The target is probable plastid-lipid-associated protein 11 (PAP11), a chloroplast protein from Arabidopsis thaliana. Its site combines a helical stretch, where hydrophobic side chains sit among charged ones, with strands and loops rich in aromatics and leucines.

Target sequence: CSIFANPAQRAKRKLLELISEEDRGLRTQKDPKKRDEIVNAIESMTVIGRSSITTDDSLSATWRLLWTTEKEQLFIIEKAGLFGTTAGDVLQVIDVNKRILNNVITFPPDGVFFVRSDIDIASPQRVNFRFNSAVLRGKNWELPLPPFGKGWFENVYMDGEIRVAKDIRGDYLIVDRAPYNWTESFV

Starting minibinder, 120 residues: DPLEELYKALRALYRLARALKLDPESPEAYLELAKALLRLAKALARLAVEEDRAGNYQEALLLYFQAIWALFRALFELELALEQETDPSRREQLERLIKELEDKIREYLERARQLEEKLS

A model of the two together, with the target as the first chain:
Amino acid sequence: CSIFANPAQRAKRKLLELISEEDRGLRTQKDPKKRDEIVNAIESMTVIGRSSITTDDSLSATWRLLWTTEKEQLFIIEKAGLFGTTAGDVLQVIDVNKRILNNVITFPPDGVFFVRSDIDIASPQRVNFRFNSAVLRGKNWELPLPPFGKGWFENVYMDGEIRVAKDIRGDYLIVDRAPYNWTESFV
Amino acid sequence: DPLEELYKALRALYRLARALKLDPESPEAYLELAKALLRLAKALARLAVEEDRAGNYQEALLLYFQAIWALFRALFELELALEQETDPSRREQLERLIKELEDKIREYLERARQLEEKLS
Repeated sequence: CSIFANPAQRAKRKLLELISEEDRGLRTQKDPKKRDEIVNAIESMTVIGRSSITTDDSLSATWRLLWTTEKEQLFIIEKAGLFGTTAGDVLQVIDVNKRILNNVITFPPDGVFFVRSDIDIASPQRVNFRFNSAVLRGKNWELPLPPFGKGWFENVYMDGEIRVAKDIRGDYLIVDRAPYNWTESFV
Repeated sequence: DPLEELYKALRALYRLARALKLDPESPEAYLELAKALLRLAKALARLAVEEDRAGNYQEALLLYFQAIWALFRALFELELALEQETDPSRREQLERLIKELEDKIREYLERARQLEEKLS
């Protein structure tokens, strides 16, 4: 097998290795040294991705969480056990043409929490978003919840496999393209 | 009157949410938001009990889940407050409140499970 990946592929592999055992960021929260290593690797990806357009049609996908520093998302994942469940896949479902973003946390077998957002493309790498509704759904019920917030994120690197983003609060997000499409109509 | 208590809790929550949009990272705001959410949760739970007693199990179930959501959000706000608090006595007080909210969530979840059994 070839092991002579170009510098971008090596930086990407290093980043993915650094996050691989971080439990989507839960372990990183308690390890500032590890956080710094990952952030440095993200900066390498930022340099590689500089000047690329990361808000074109290829942004439309079901994206699956690999790692984040965002405290609310991590809190929900961490406390799923309080509800007798575990957090499954955590997703961002983006459709650039329809200008939508759904942030999704799954709780197998039947639970899901998702937030619907409107988005607009602010620059070649920046997406503005505004939350417009939220839903908590269980086996036999659905509960609308009040949404909150707006902001932006910048996709500092994106390719056919992963996306690396930084947001208005200085949080980081690393996602990959899920091998499936998620929709609200799961019954 | 449970409906009047609900309106009071909602009004307090909306005022505080507007303040958070203006200064969302204030440690005092985290605690105040948590207190408002706890007040809302208690009002929702009282309404849920009334619906349960009236045999309106689906409505009771949804009200309990709304109460649980409010408690869970309050718990998150308290964790943010605790993260910023350095005084040992104040940290202990926050930890006790966090424990109380977790216990309340477990209590409401048990009531919700019992209602789900009635609906199945």

All structures and binding outcomes here are computed, and none is measured.

The binder starts out docked through helices 3 and 4. Each mutant is built on, and compared with, the best sequence so far, which I'll call the working design.

The first mutant has methionine in place of both Trp69 and Phe72, isoleucine in place of Arg73 and serine in place of Ile105. On helix 3, Trp69 rests on target Leu145 and Pro146, Phe72 on target Phe75, Ile76, Lys79 and Phe83, and Arg73 on target Phe148 while salt-bridging target Glu72. Ile105, on helix 4, meets target Leu82 and Phe83. The model says these mutations greatly weaken the interface, so they are dropped. No reliable docking emerges. Losing aromatic bulk, a charge pair and a hydrophobic contact together is probably too much.

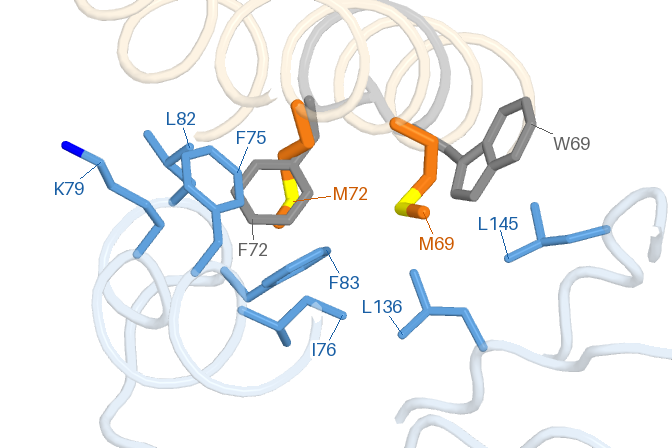
Methionine in place of binder Phe72 and Trp69, with old side chains gray, new ones orange and target residues, including Phe75, Phe83 and Leu145, blue. In every panel, a dashed line is a polar contact in that particular model; the text counts only contacts that most of the models share.

Next come methionine in place of Trp69, tyrosine in place of both Phe72 and Ile105, glutamine in place of Glu83 and leucine in place of Glu102. Besides the hydrophobic contacts just described, this alters the salt bridges from Glu83 to target Lys71 and from Glu102 to target Lys79. With these mutations, predicted binding appears sharply diminished, and the starting design stays. Again the model cannot place the binder with confidence. Disrupted packing and lost charge pairs may both contribute.

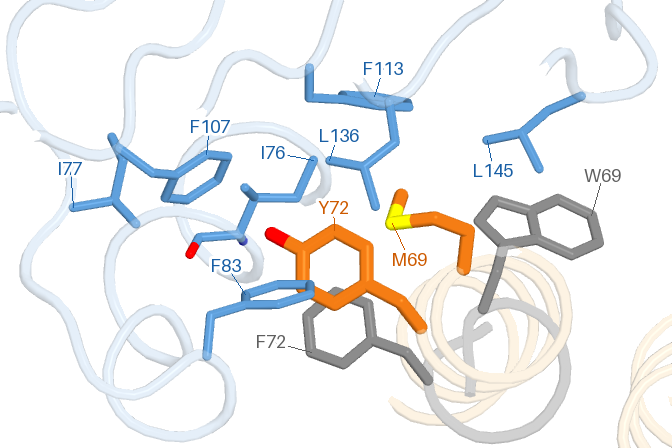
Tyrosine in place of binder Phe72 and methionine in place of Trp69, with target residues including Ile76, Phe83 and Leu145.

Now take tryptophan in place of Tyr7 and glutamate in place of both Arg11 and Tyr14 on helix 1, plus tyrosine in place of both Ala70 and Glu77 on helix 3. None of the old residues touches the target consistently. Under these mutations, predicted binding is better, and this becomes the working design. Tyr70 grazes target Pro146, while binder Trp69 trades that proline for target Phe113. The tryptophan may be better seated, but no single mutation can take the credit.

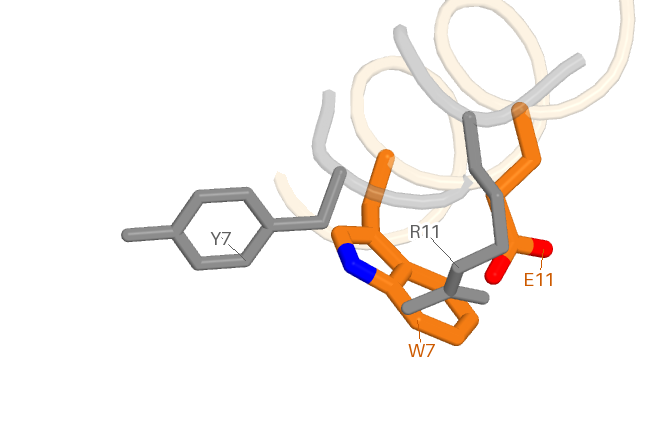
Tryptophan in place of binder Tyr7 and glutamate in place of Arg11, with no target residue near enough to draw.

Glutamate in place of Lys21 reverses the charge of a binder loop residue with no lasting target contact. The mutant is predicted to perform like the working design and is set aside. Glu21 finds no partner either. Elsewhere, binder Arg18 pairs with target Glu72 but also nears the like-charged target Arg169, effects that may cancel.

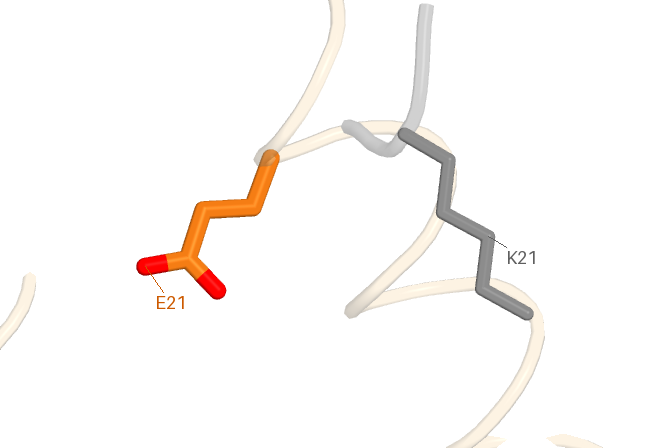
Glutamate in place of binder Lys21, with the old binder overlaid on the new pose and no target residue in range.

On helix 3, try valine in place of Phe65, which lies against target Trp141, and tyrosine in place of Arg73, the partner of target Glu72. The model says the interface is about as strong as before, and neither is kept. Val65 still meets the tryptophan, and Tyr73 leans on the glutamate and hydrogen-bonds to it, so each plausibly covers the old job.

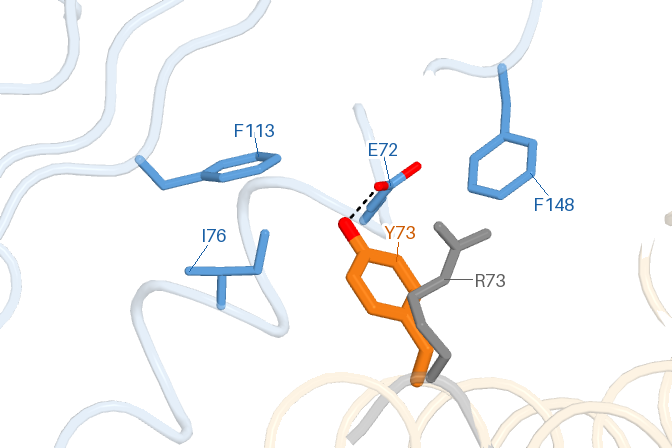
Tyrosine in place of binder Arg73, with target Glu72, Ile76, Phe113 and Phe148.

Another mutant has glutamate in place of Leu3, leucine in place of Glu14 and tyrosine in place of Arg18, all helix 1 positions without stable target contacts. Modelled binding appears unaffected, and the working design stands. The new side chains also stay unengaged, which may be why, although contacts appear elsewhere, such as binder Leu20 on target Phe148.

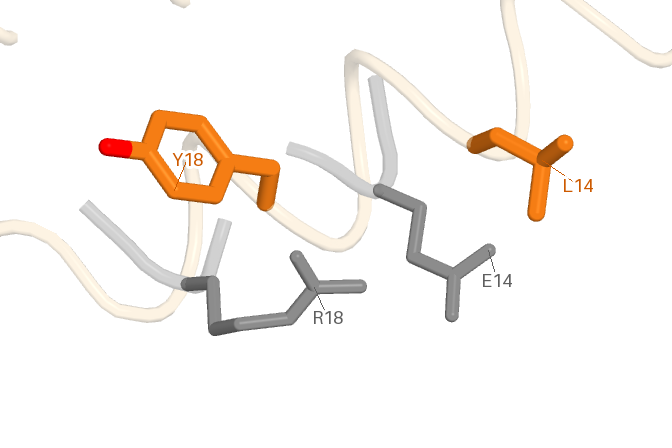
Leucine in place of binder Glu14 and tyrosine in place of Arg18, with no target residue close enough to show.

Then lysine in place of Trp7 is combined with glutamate in place of Lys21, where neither old residue engages the target. Predicted binding is essentially unchanged, so both are left behind. This time binder Glu21 and Ala17 reach target Phe148, but binder Glu79 loses a salt bridge to target Lys79, possibly an even trade.

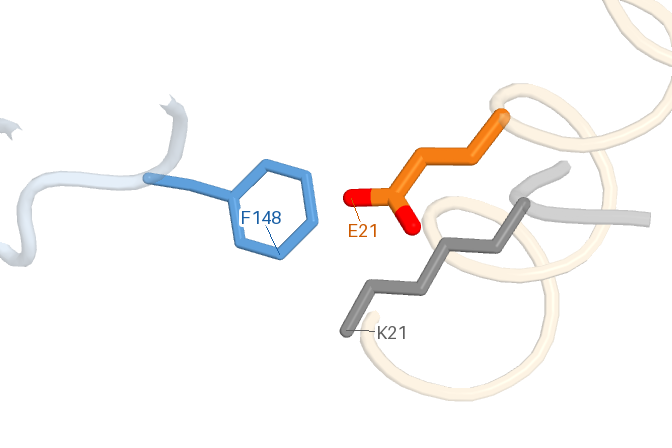
Glutamate in place of binder Lys21, beside target Phe148.

Leucine in place of Tyr70 changes only the helix 3 residue that brushes target Pro146. The mutant is predicted to underperform the working design, so tyrosine stays. Leu70 makes no consistent contact, and binder Leu61 and Glu116 both stop packing against target Trp141. My reading is that the tyrosine helps set the docking angle, and so matters more than its light contact suggests.

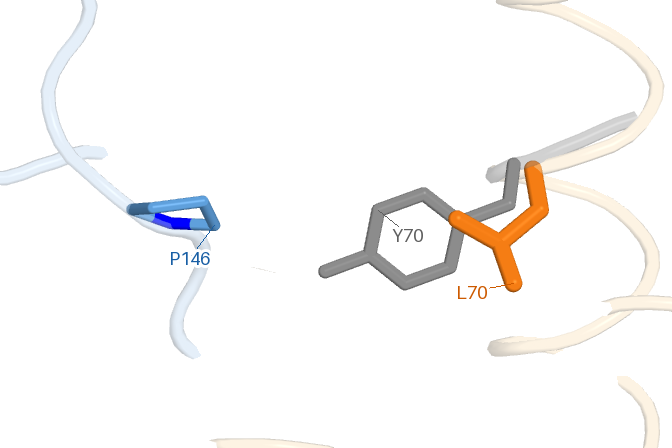
Leucine in place of binder Tyr70, with target Pro146.

Next are alanine in place of Leu40 and leucine in place of Ala43, both off the interface on helix 2, with tyrosine in place of Arg113, which skims target Phe83 from helix 4. The model says this slightly strengthens the interface, and all three carry forward. Tyr113 hydrogen-bonds to the backbone of target Phe83, while target Lys139 gains packing from binder Glu116 and a salt bridge from binder Glu117. Better anchoring of helix 4 is a reasonable explanation, though the helix 2 mutations could contribute.

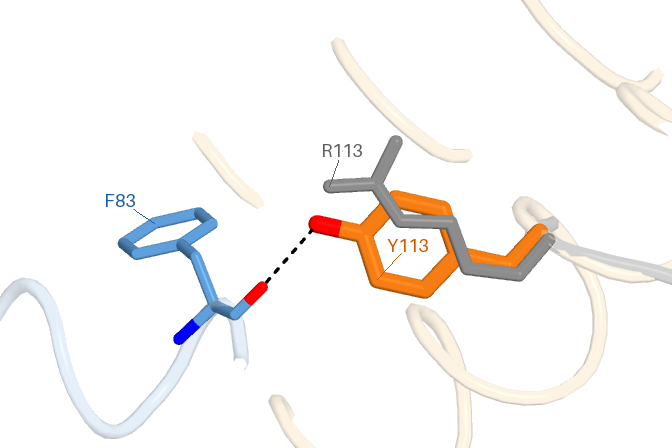
Tyrosine in place of binder Arg113, with target Phe83.

The following mutant has glutamate in place of Leu3, lysine in place of Trp7, alanine in place of Leu47 (helix 2) and methionine in place of Leu109 (helix 4). Only Leu109 contacts the target, at Phe83. Computed binding appears unaffected, and the set is not adopted. Met109 keeps that contact, as one might expect of a similar hydrophobic side chain. Elsewhere, binder Trp69 gains target Phe83 and binder Leu62 loses target Leu143.

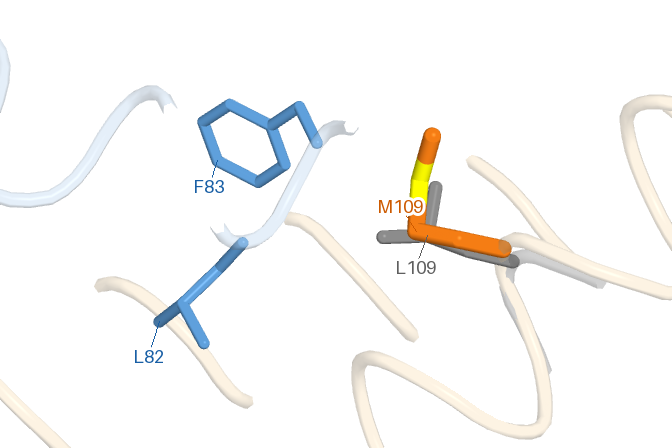
Methionine in place of binder Leu109, with target Leu82 and Phe83.

What about just glutamate in place of Leu3, off the interface, and methionine in place of Leu109, against target Phe83? Under this pair, predicted binding is about the same, and the working design is unchanged. Methionine again covers the phenylalanine, while binder Trp69 shifts from target Phe113 back to Pro146. The pair seems simply to be tolerated.

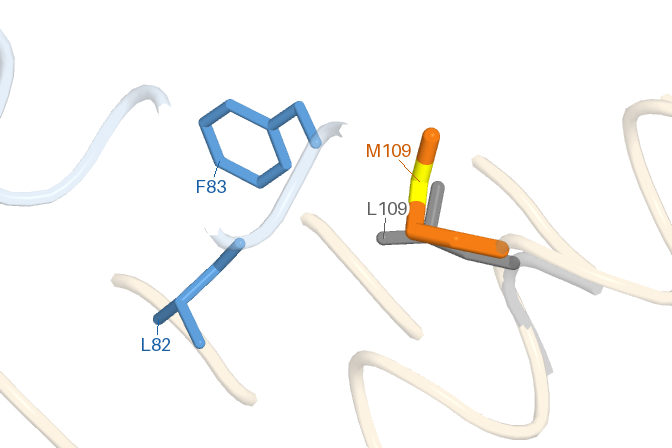
Target Leu82 and Phe83 beside methionine in place of binder Leu109.

Now combine glutamate in place of Leu3, leucine in place of Ala17, alanine in place of Leu47 and methionine in place of Leu109. Again, only Leu109 has a steady partner, target Phe83. This mutant is predicted to slightly outperform the working design and replaces it. Met109 holds its contact, Leu17 reaches from helix 1 to target Phe148, and binder Phe72 adds target Leu82, although binder Glu79 and Glu117 lose their salt bridges. Since the other three mutations brought no gain earlier, the longer hydrophobic side chain at 17 is the likeliest cause, but it is never tested alone.

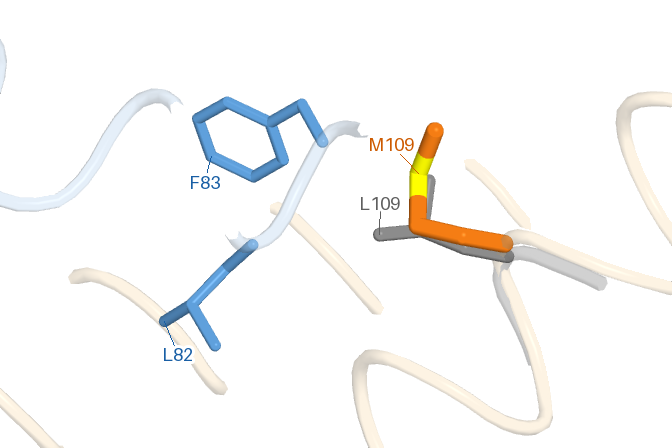
Methionine in place of binder Leu109, shown against target Leu82 and Phe83.

Lysine in place of Trp7 and leucine in place of Ala36 alter positions on helices 1 and 2 that have no regular target partner. The model says the interface is left intact, with no gain, so neither is kept. The new residues don't engage the target either, which probably accounts for it.

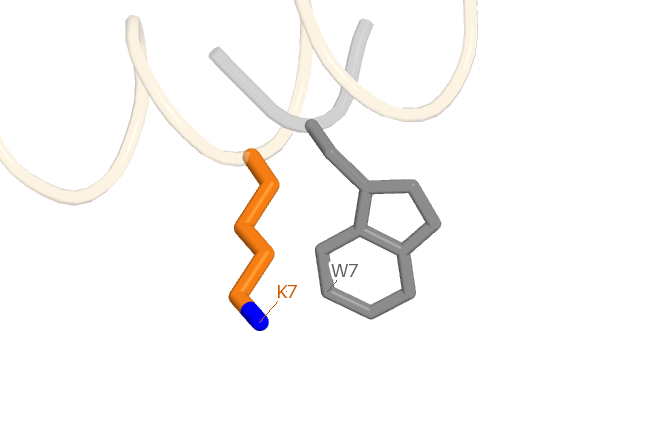
Lysine in place of binder Trp7, with no target residue near enough to appear.

Then consider arginine in place of Leu62, tryptophan in place of Phe76 and tyrosine in place of Glu116. On helix 3, Leu62 sits against target Trp141 and Leu143, and Phe76 against target Lys71, Glu72 and Phe75. On helix 4, Glu116 hydrogen-bonds to target Trp141 and the backbone of target Lys139. With these mutations, predicted binding appears greatly diminished, and they are discarded. Trp76 keeps the same partners, but Arg62 disengages, Tyr116 only grazes target Lys139, and binder Leu61 comes off target Trp141. The damage probably centres there, with a charge replacing a hydrophobic contact and the hydrogen bonds gone, though the bulkier Trp76 cannot be cleared.

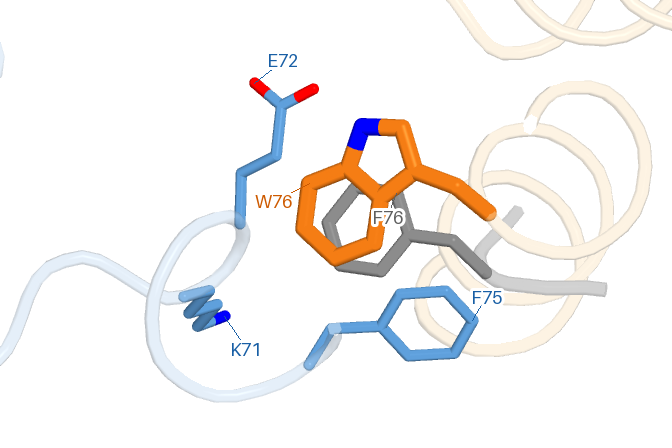
Tryptophan in place of binder Phe76, with target Lys71, Glu72 and Phe75.

The best design overall is the mutant that introduces Leu17. It has a confidently modelled interface and is predicted to bind far better than the start. Its accumulated changes are Glu3, Trp7, Glu11, Glu14, Leu17, Ala40, Leu43, Ala47, Tyr70, Tyr77, Met109 and Tyr113.

Final sequence: DPEEELWKALEALERLLRALKLDPESPEAYLELAKALLRAAKLLARAAVEEDRAGNYQEALLLYFQAIWYLFRALFYLELALEQETDPSRREQLERLIKELEDKIREYMERAYQLEEKLS

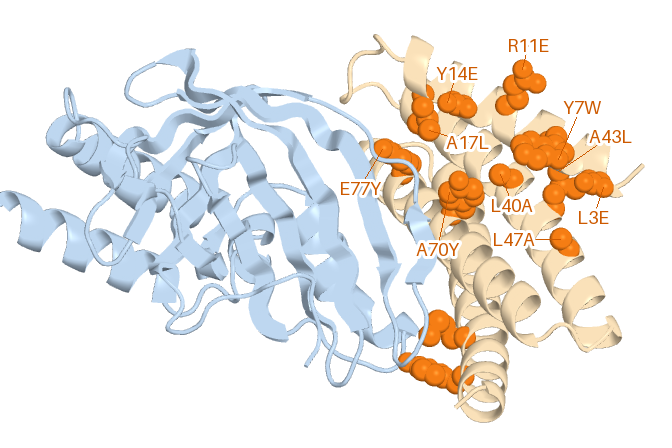
The whole final complex, with the target pale blue, the binder pale orange and side chains that differ from the start as orange spheres.

For PAP11, the predictions favor a hydrophobic, largely aromatic face on helix 3. Binder Phe72 and Phe76 cover the helical patch around target Phe75, binder Trp69 meets target Phe113 and Leu145, and binder Leu61, Leu62 and Phe65 gather around target Trp141. At binder position 70, tyrosine is preferred to leucine. Leucine or methionine at 109 suits target Phe83, and binder Tyr113 and Leu17 may each add a little at the edges.

Around that core, the favored designs keep polar partners: binder Glu83 and Glu102 for target Lys71 and Lys79, a hydrogen-bond donor at 73 for target Glu72, and binder Glu116 for the loop carrying target Lys139 and Trp141. The predictions argue against replacing the central aromatics together with their neighbouring salt bridges, or removing both packing and hydrogen bonds around target Trp141.